Minibinder design against a sterol-binding domain protein

The target is a sterol-binding domain protein from the Bacteroidota/Chlorobiota group.

Target sequence: MPKYTSIPEVLESYKERFLPDQAAGVEGVVQLNLTGEGGGEYYMVIKDGTLEIKEGKHENPTVTVTTSAENWLKINNGEANPMSLMMMGKLKVSGSLPMAMKFQSLFRMG

Starting binder sequence: ENLYRQFFSPLFELFKREHPELVARLKHDADKLYDEFVDFMRNENGNELDDESLREARKFVEERVASQ

Structure prediction before any mutation:
Amino acid sequence: MPKYTSIPEVLESYKERFLPDQAAGVEGVVQLNLTGEGGGEYYMVIKDGTLEIKEGKHENPTVTVTTSAENWLKINNGEANPMSLMMMGKLKVSGSLPMAMKFQSLFRMG
Amino acid sequence: ENLYRQFFSPLFELFKREHPELVARLKHDADKLYDEFVDFMRNENGNELDDESLREARKFVEERVASQ
Repeated sequence: MPKYTSIPEVLESYKERFLPDQAAGVEGVVQLNLTGEGGGEYYMVIKDGTLEIKEGKHENPTVTVTTSAENWLKINNGEANPMSLMMMGKLKVSGSLPMAMKFQSLFRMG
Repeated sequence: ENLYRQFFSPLFELFKREHPELVARLKHDADKLYDEFVDFMRNENGNELDDESLREARKFVEERVASQ
């Protein structure tokens, strides 16, 4: 049974799943562009062991991840692997690869 | 902690699968193989990496050529 059924639920879950000790020394902006029904544009600011989530486009994100809202829900429900989606052309990464990879470690599995 | 290898290895295998004759032709030319791999990631798979990440992609390709 999927735990999350909407993007707002996933974003709210990040507040509980965020691991401040893993974010020590991590600073950056992760832009998340989610296409299709229920999608949107969000950016997450990581700084000083904290997380802020905002709607919209950041002027200069460290990394941008683009995929469908459906696929992002599947990732957060453990139903899809981000690397597999990228190999199929269904998830795209632009910018800093270290930030994209580090971002995944900042949150407890959901 | 080779997070870059986790990213590049599956993409490189896909690159080899999609362009096997090109990869075979360039298997001993790290510079040209790197250029083609970057073009593949950017143009065929939509991944536009920053300069630091591209430097790690070059190291990845160089290591593969050296280990052959």

Every structure here is a prediction, and every effect on binding is judged from those predictions rather than measured.

The first variant combines D50Y, E52Y and S53Y. In the starting design, the initial baseline, binder Asp50 lies against target Gly95 and Ser96 and forms a backbone hydrogen bond with Gly95. Binder Glu52 grazes target Pro98, and Ser53 hydrogen-bonds to the target's Leu97 backbone. The predicted result is a large impairment, with no reliable placement of the binder. Three bulky rings may crowd this close approach, but their effects cannot be separated.

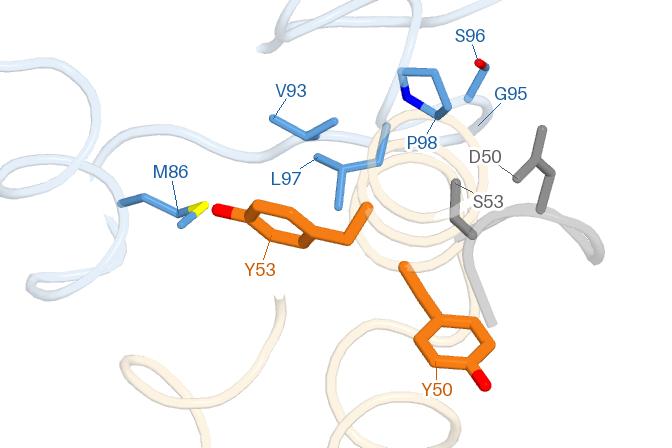
S53Y and D50Y laid onto the baseline pose near target Gly95, Ser96, Leu97 and Pro98, with old side chains gray, new ones orange and target residues blue. The close-ups each come from a single predicted structure, whose polar contacts are dashed; a bond that most other predictions lack is treated as absent in the text.

E48P changes a binder loop residue whose backbone hydrogen-bonds with target Val93 and Gly95. When it is modeled, the complex is destabilized and the docking becomes uncertain. Proline lacks an amide hydrogen and restricts the backbone, so it probably disrupts this pairing.

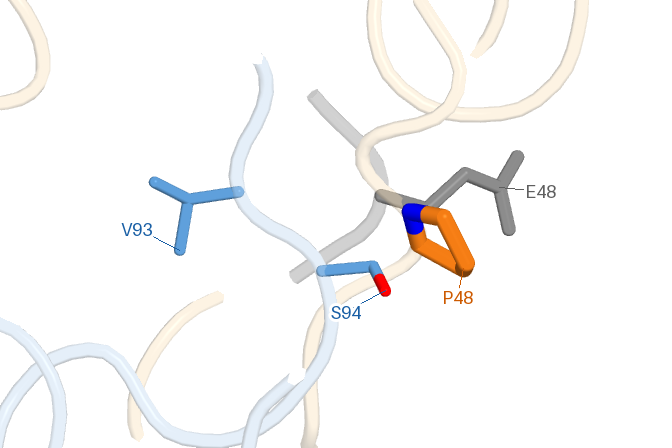
E48P beside target Val93 and Ser94.

P10Y replaces a proline in the binder's first helix that rests on target Met83 and Met87. The substitution is predicted to disfavor binding strongly. No dependable arrangement emerges, perhaps because tyrosine is too large for the space against these methionines.

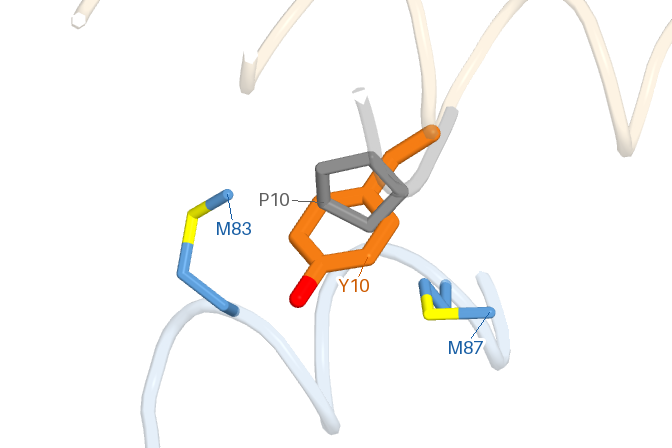
P10Y beside target Met83 and Met87.

Consider F7A, F8L and D50E together. Binder Phe7 contacts target Met83, Met86 and Leu97, Phe8 touches Leu97, and Asp50 sits at target Gly95 and Ser96. The set is expected to worsen binding greatly, and the binder's position is unresolved. Losing two aromatic rings is a plausible cause, though the longer acid may contribute.

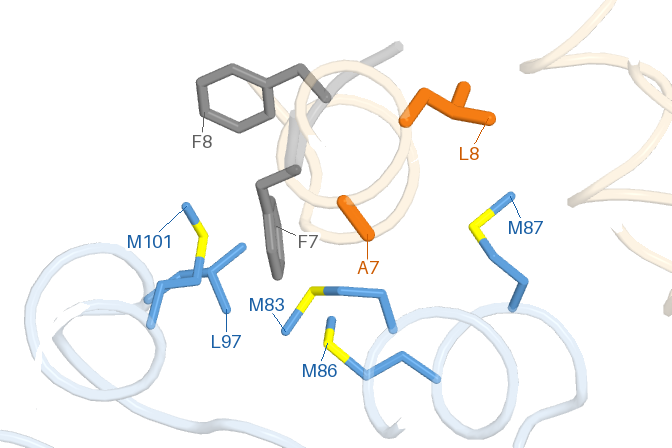
F7A and F8L near target Met83, Met86 and Leu97.

F8G removes the binder ring that touches target Leu97. A large impairment is predicted, without a trustworthy model of the complex. Glycine gives up the hydrophobic contact and may also loosen the first helix.

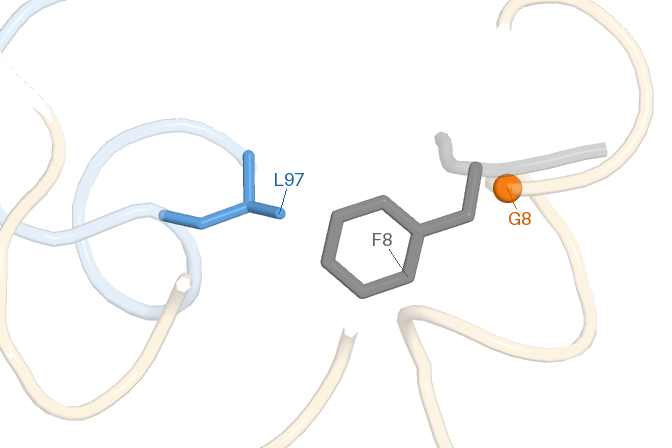
F8G laid onto the baseline pose beside target Leu97.

S53T adds a methyl group to the serine in the binder's fourth helix that hydrogen-bonds to the target's Leu97 backbone. The modeled complex is greatly destabilized, and its geometry is uncertain. Threonine keeps a hydroxyl, so the likely problem is too little room for the branch or a poorer hydrogen-bond angle.

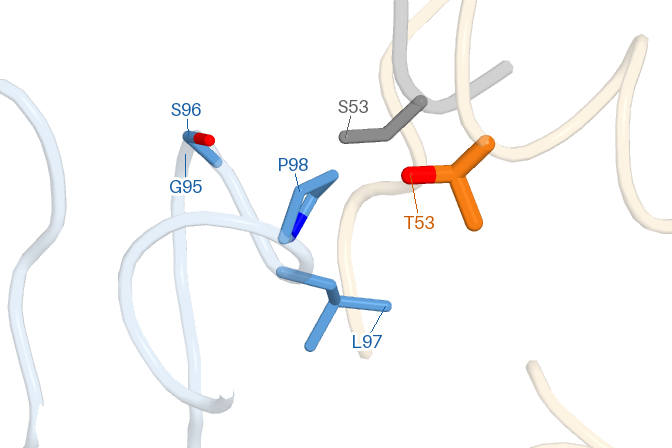
S53T beside target Gly95, Ser96, Leu97 and Pro98.

F7I puts a branched aliphatic side chain where the binder's ring meets target Met83, Met86 and Leu97. It is predicted to disfavor binding, leaving the docking in doubt. Hydrophobicity alone seems insufficient, possibly because a broad, flat ring covers these three residues better.

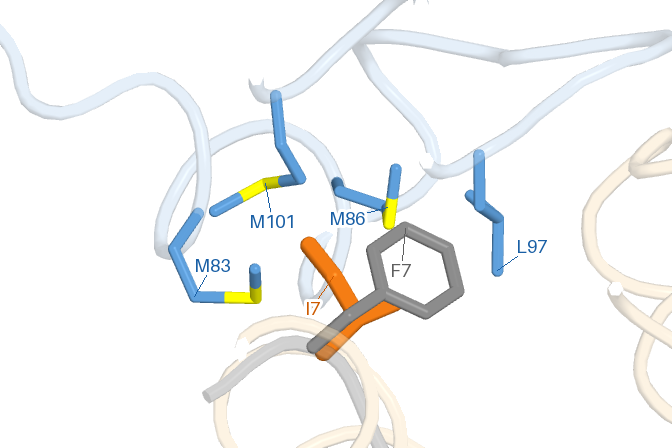
F7I among target Met83, Met86, Leu97 and Met101.

Consider F7L, F8A and E48I, which change both binder rings on target Leu97 and the loop residue paired with target Val93 and Gly95. Binding is expected to be much worse, and no convincing complex appears. Shrinking the rings fits the earlier losses, but no single substitution can be blamed.

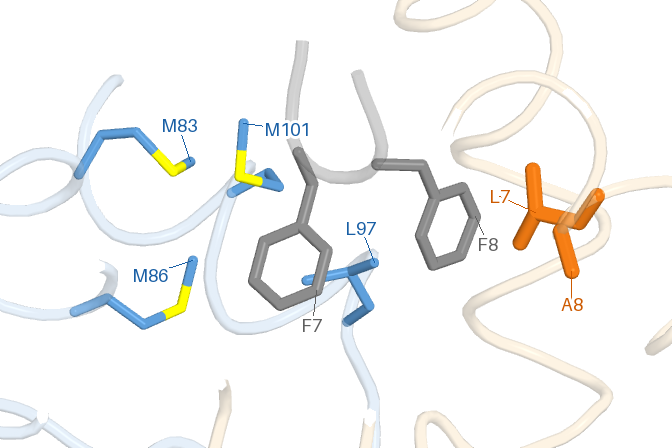
F7L and F8A laid onto the baseline pose near target Met83, Met86 and Leu97.

F8W enlarges the binder's aromatic side chain next to target Leu97. This is a probable impairment, with the binder's placement unclear. Since glycine also fares poorly here, the position appears to need a side chain of about phenylalanine's size.

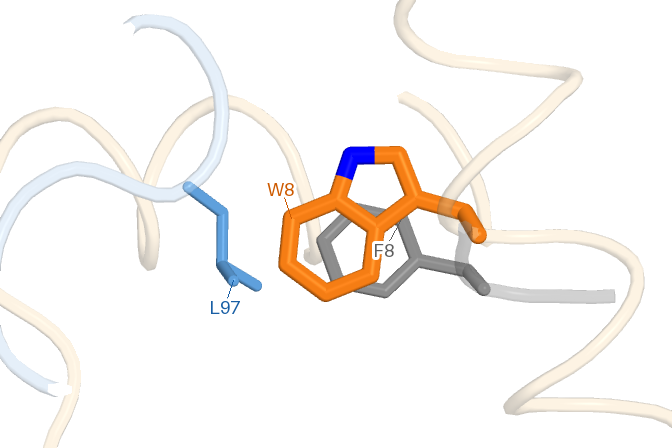
F8W beside target Leu97.

D50Q lengthens and neutralizes the binder loop residue at target Gly95 and Ser96. In the prediction, the complex is strongly destabilized and lacks a settled geometry. Glutamine could in principle make the same backbone hydrogen bond, which suggests that aspartate's short reach or charge matters, perhaps in shaping the loop.

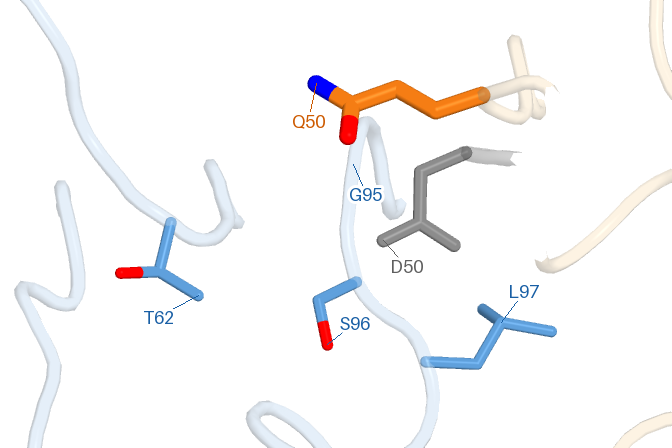
D50Q near target Thr62, Gly95, Ser96 and Leu97.

N47I changes a binder loop asparagine that touches target Met86 and hydrogen-bonds to the Val93 backbone. It is predicted to favor binding strongly and becomes the baseline. Ile47 keeps the Met86 contact and gives up the hydrogen bond, while binder Gly46 now pairs its backbone with Val93. Binder Asn45 gains a hydrogen bond to the target's Met87 backbone, and binder Leu11 loses contact with Met86. A nonpolar side chain probably suits the methionine better, with Gly46 making up for the lost polar contact.

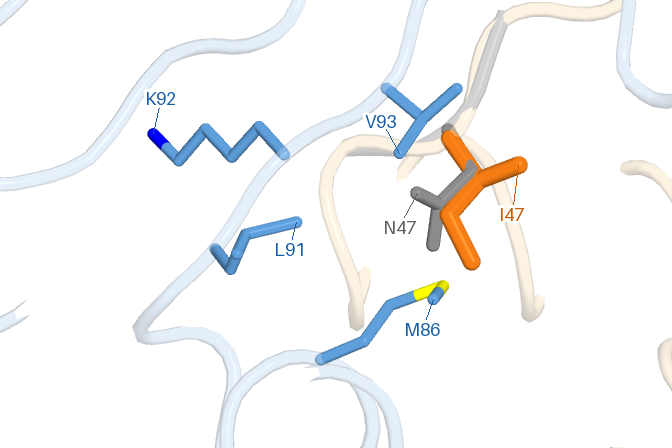
N47I among target Met86, Leu91, Lys92 and Val93.

Consider L3E, at a leucine near the binder's N-terminus that touches target Met101. It is expected to improve binding and joins N47I in the baseline. Glu3 still touches Met101, and binder Tyr4 now reaches it too. Glutamate may keep contact through its methylene groups while its charge suits the start of a helix, though the contacts alone do not establish the reason.

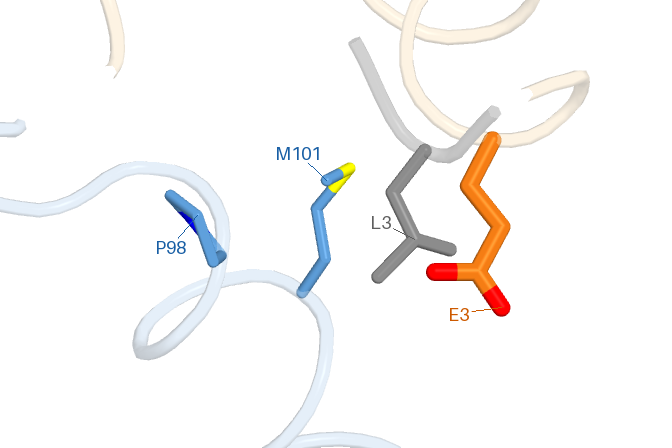
L3E beside target Pro98 and Met101.

Y4F, F8L and L49M come together. Binder Tyr4 lies on target Leu97, Pro98 and Met101, Phe8 touches Leu97, and Leu49 brushes target Gly95 and Leu97. The prediction is a large impairment, with no dependable docking. F8L is a suspect given the sensitivity of that position, but it is not isolated here.

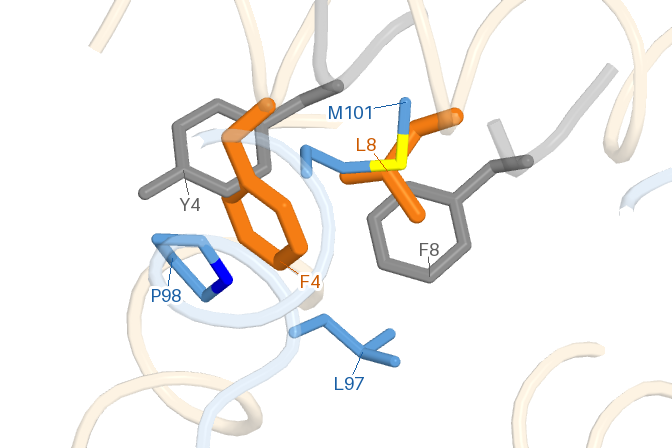
Y4F and F8L near target Leu97, Pro98 and Met101.

E3Q, Y4F and D50Y alter the two binder residues on target Met101 and the aspartate at target Gly95 and Ser96. When they are modeled, the complex is greatly destabilized and the binder cannot be placed with confidence. The earlier result with D50Q points toward position 50, without clearing the other two substitutions.

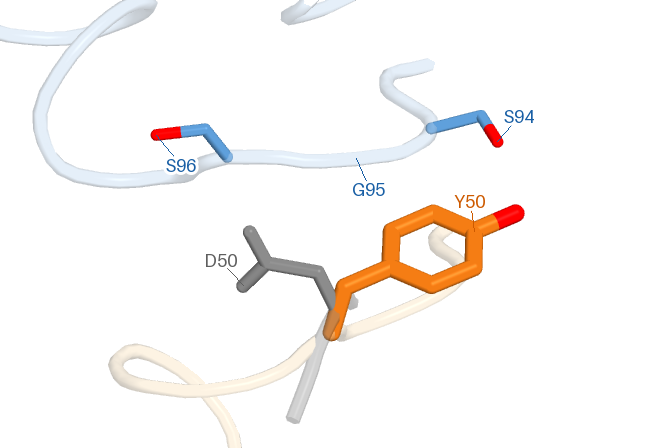
D50Y laid onto the baseline pose beside target Ser94, Gly95 and Ser96.

L14A shortens a leucine in the binder's first helix that contacts target Met87. It is predicted to disfavor binding strongly. Ala14 makes no persistent contact with the target, so leucine's reach is probably needed to cover this methionine.

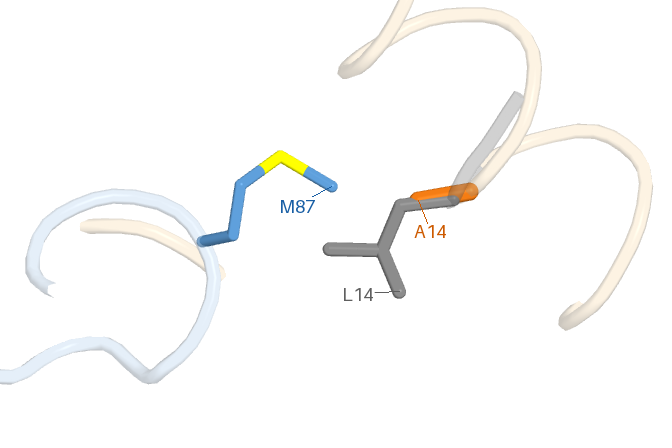
L14A beside target Met87.

Consider D50Y alone, again replacing the binder aspartate that lies on target Gly95 and Ser96. It is expected to worsen binding greatly, and the arrangement of the complex is uncertain. This substitution is therefore enough to account for the loss with E3Q, Y4F and D50Y together. Like glutamine, tyrosine is longer than aspartate and uncharged, and either difference could matter.

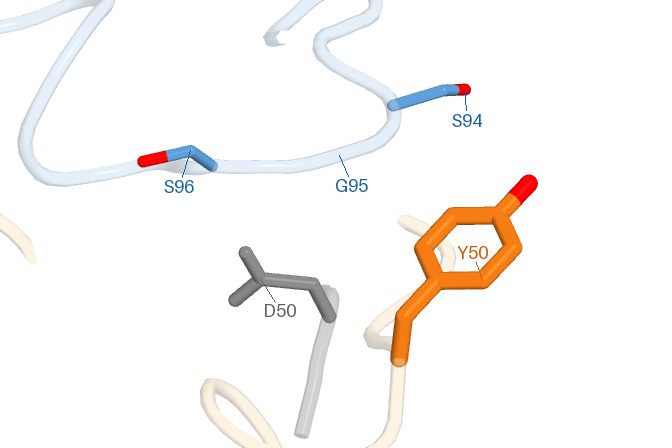
D50Y beside target Ser94, Gly95 and Ser96.

F7L exchanges the binder ring on target Met83, Met86 and Leu97 for a leucine. A large impairment is predicted. Leu7 touches the same three residues, but binder Tyr4 loses target Met101. As with isoleucine, a smaller aliphatic group probably fills the site less well, even with the same partners.

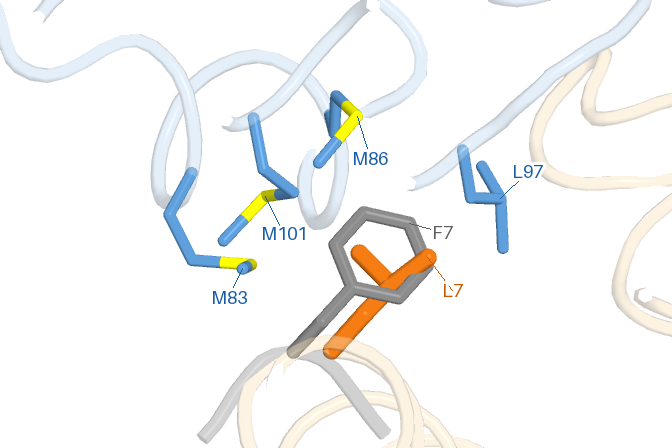
F7L among target Met83, Met86, Leu97 and Met101.

A30P, N45K and I47N make up another variant. Binder Ala30, in the third helix, has no lasting target contact, Asn45 hydrogen-bonds to the backbone of target Met86 and Met87, and Ile47 touches Met86. The modeled complex is destabilized. Pro30 makes no lasting contact either, while Lys45 keeps only the Met87 hydrogen bond and also lies against that residue, as does binder Leu11. Asn47 still touches Met86 and regains its bond to target Val93, but the binder's Gly46 loses Val93 and its Tyr4 loses target Met101. Undoing N47I is a likely cause, though proline may also disturb the helix.

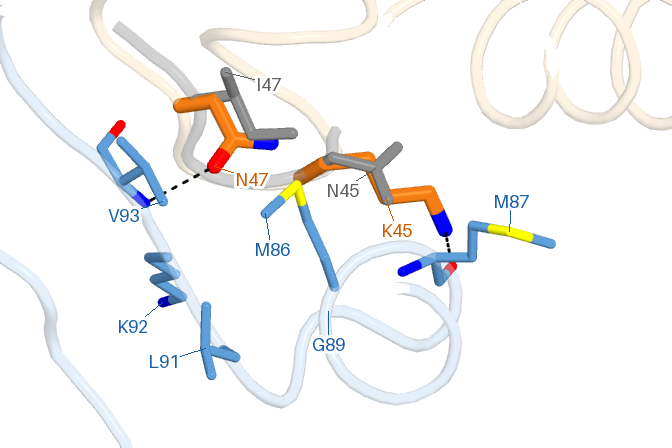
N45K and I47N near target Met86, Met87 and Val93.

Y4F, R5K and N45K change binder Tyr4, which lies on target Leu97, Pro98 and Met101, Arg5, which has no lasting target contact, and Asn45, which bonds to the backbone of target Met86 and Met87. Together they are predicted to favor binding and are carried forward. Phe4 keeps all three partners, and Lys5 stays clear of the target. Lys45 drops the Met86 hydrogen bond, keeps the one to Met87 and rests against that methionine. The added nonpolar contact may help, but the credit cannot be divided. The result suggests that Y4F and N45K were not the main liabilities in their earlier combinations.

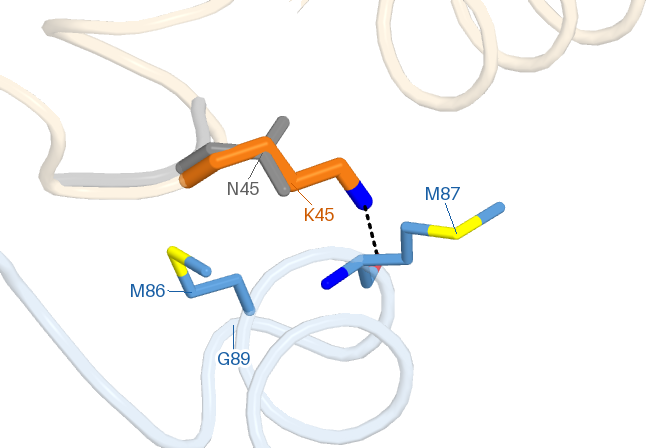
N45K beside target Met86, Met87 and Gly89.

This variant is the best overall, carrying L3E, Y4F, R5K, N45K and N47I. Its interface is modeled with confidence, and its predicted binding is far better than that of the starting design.

Final binder sequence: ENEFKQFFSPLFELFKREHPELVARLKHDADKLYDEFVDFMRNEKGIELDDESLREARKFVEERVASQ

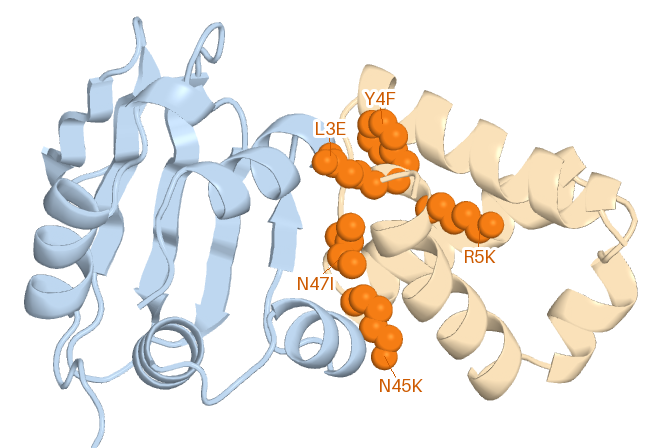
The whole final complex, with the target pale blue, the binder pale orange and the side chains that differ from the start shown as orange spheres.

The predictions favor a binder that covers the target's hydrophobic patch of Met83, Met86, Met87, Leu97, Pro98 and Met101 with closely fitted side chains. On the binder's first helix, that means phenylalanine at 7 and 8, compact proline at 10 and leucine at 14, with Leu11 also meeting target Met87. Glutamate is preferred to leucine at 3, and either aromatic residue tried at 4 makes the same contacts. Isoleucine at 47, against target Met86, gives the largest predicted gain from one substitution, and lysine at 45 is compatible with it.

The predictions also favor backbone hydrogen bonds from binder Gly46, Glu48 and Asp50 to target Val93 and Gly95, with short polar side chains kept at Asp50 and at Ser53, which bonds to the target's Leu97 backbone. They weigh against aliphatic replacements at binder position 7, glycine or tryptophan at 8, a bulky ring at 10, truncation at 14, proline at 48, longer uncharged residues at 50 and even one added methyl group at 53.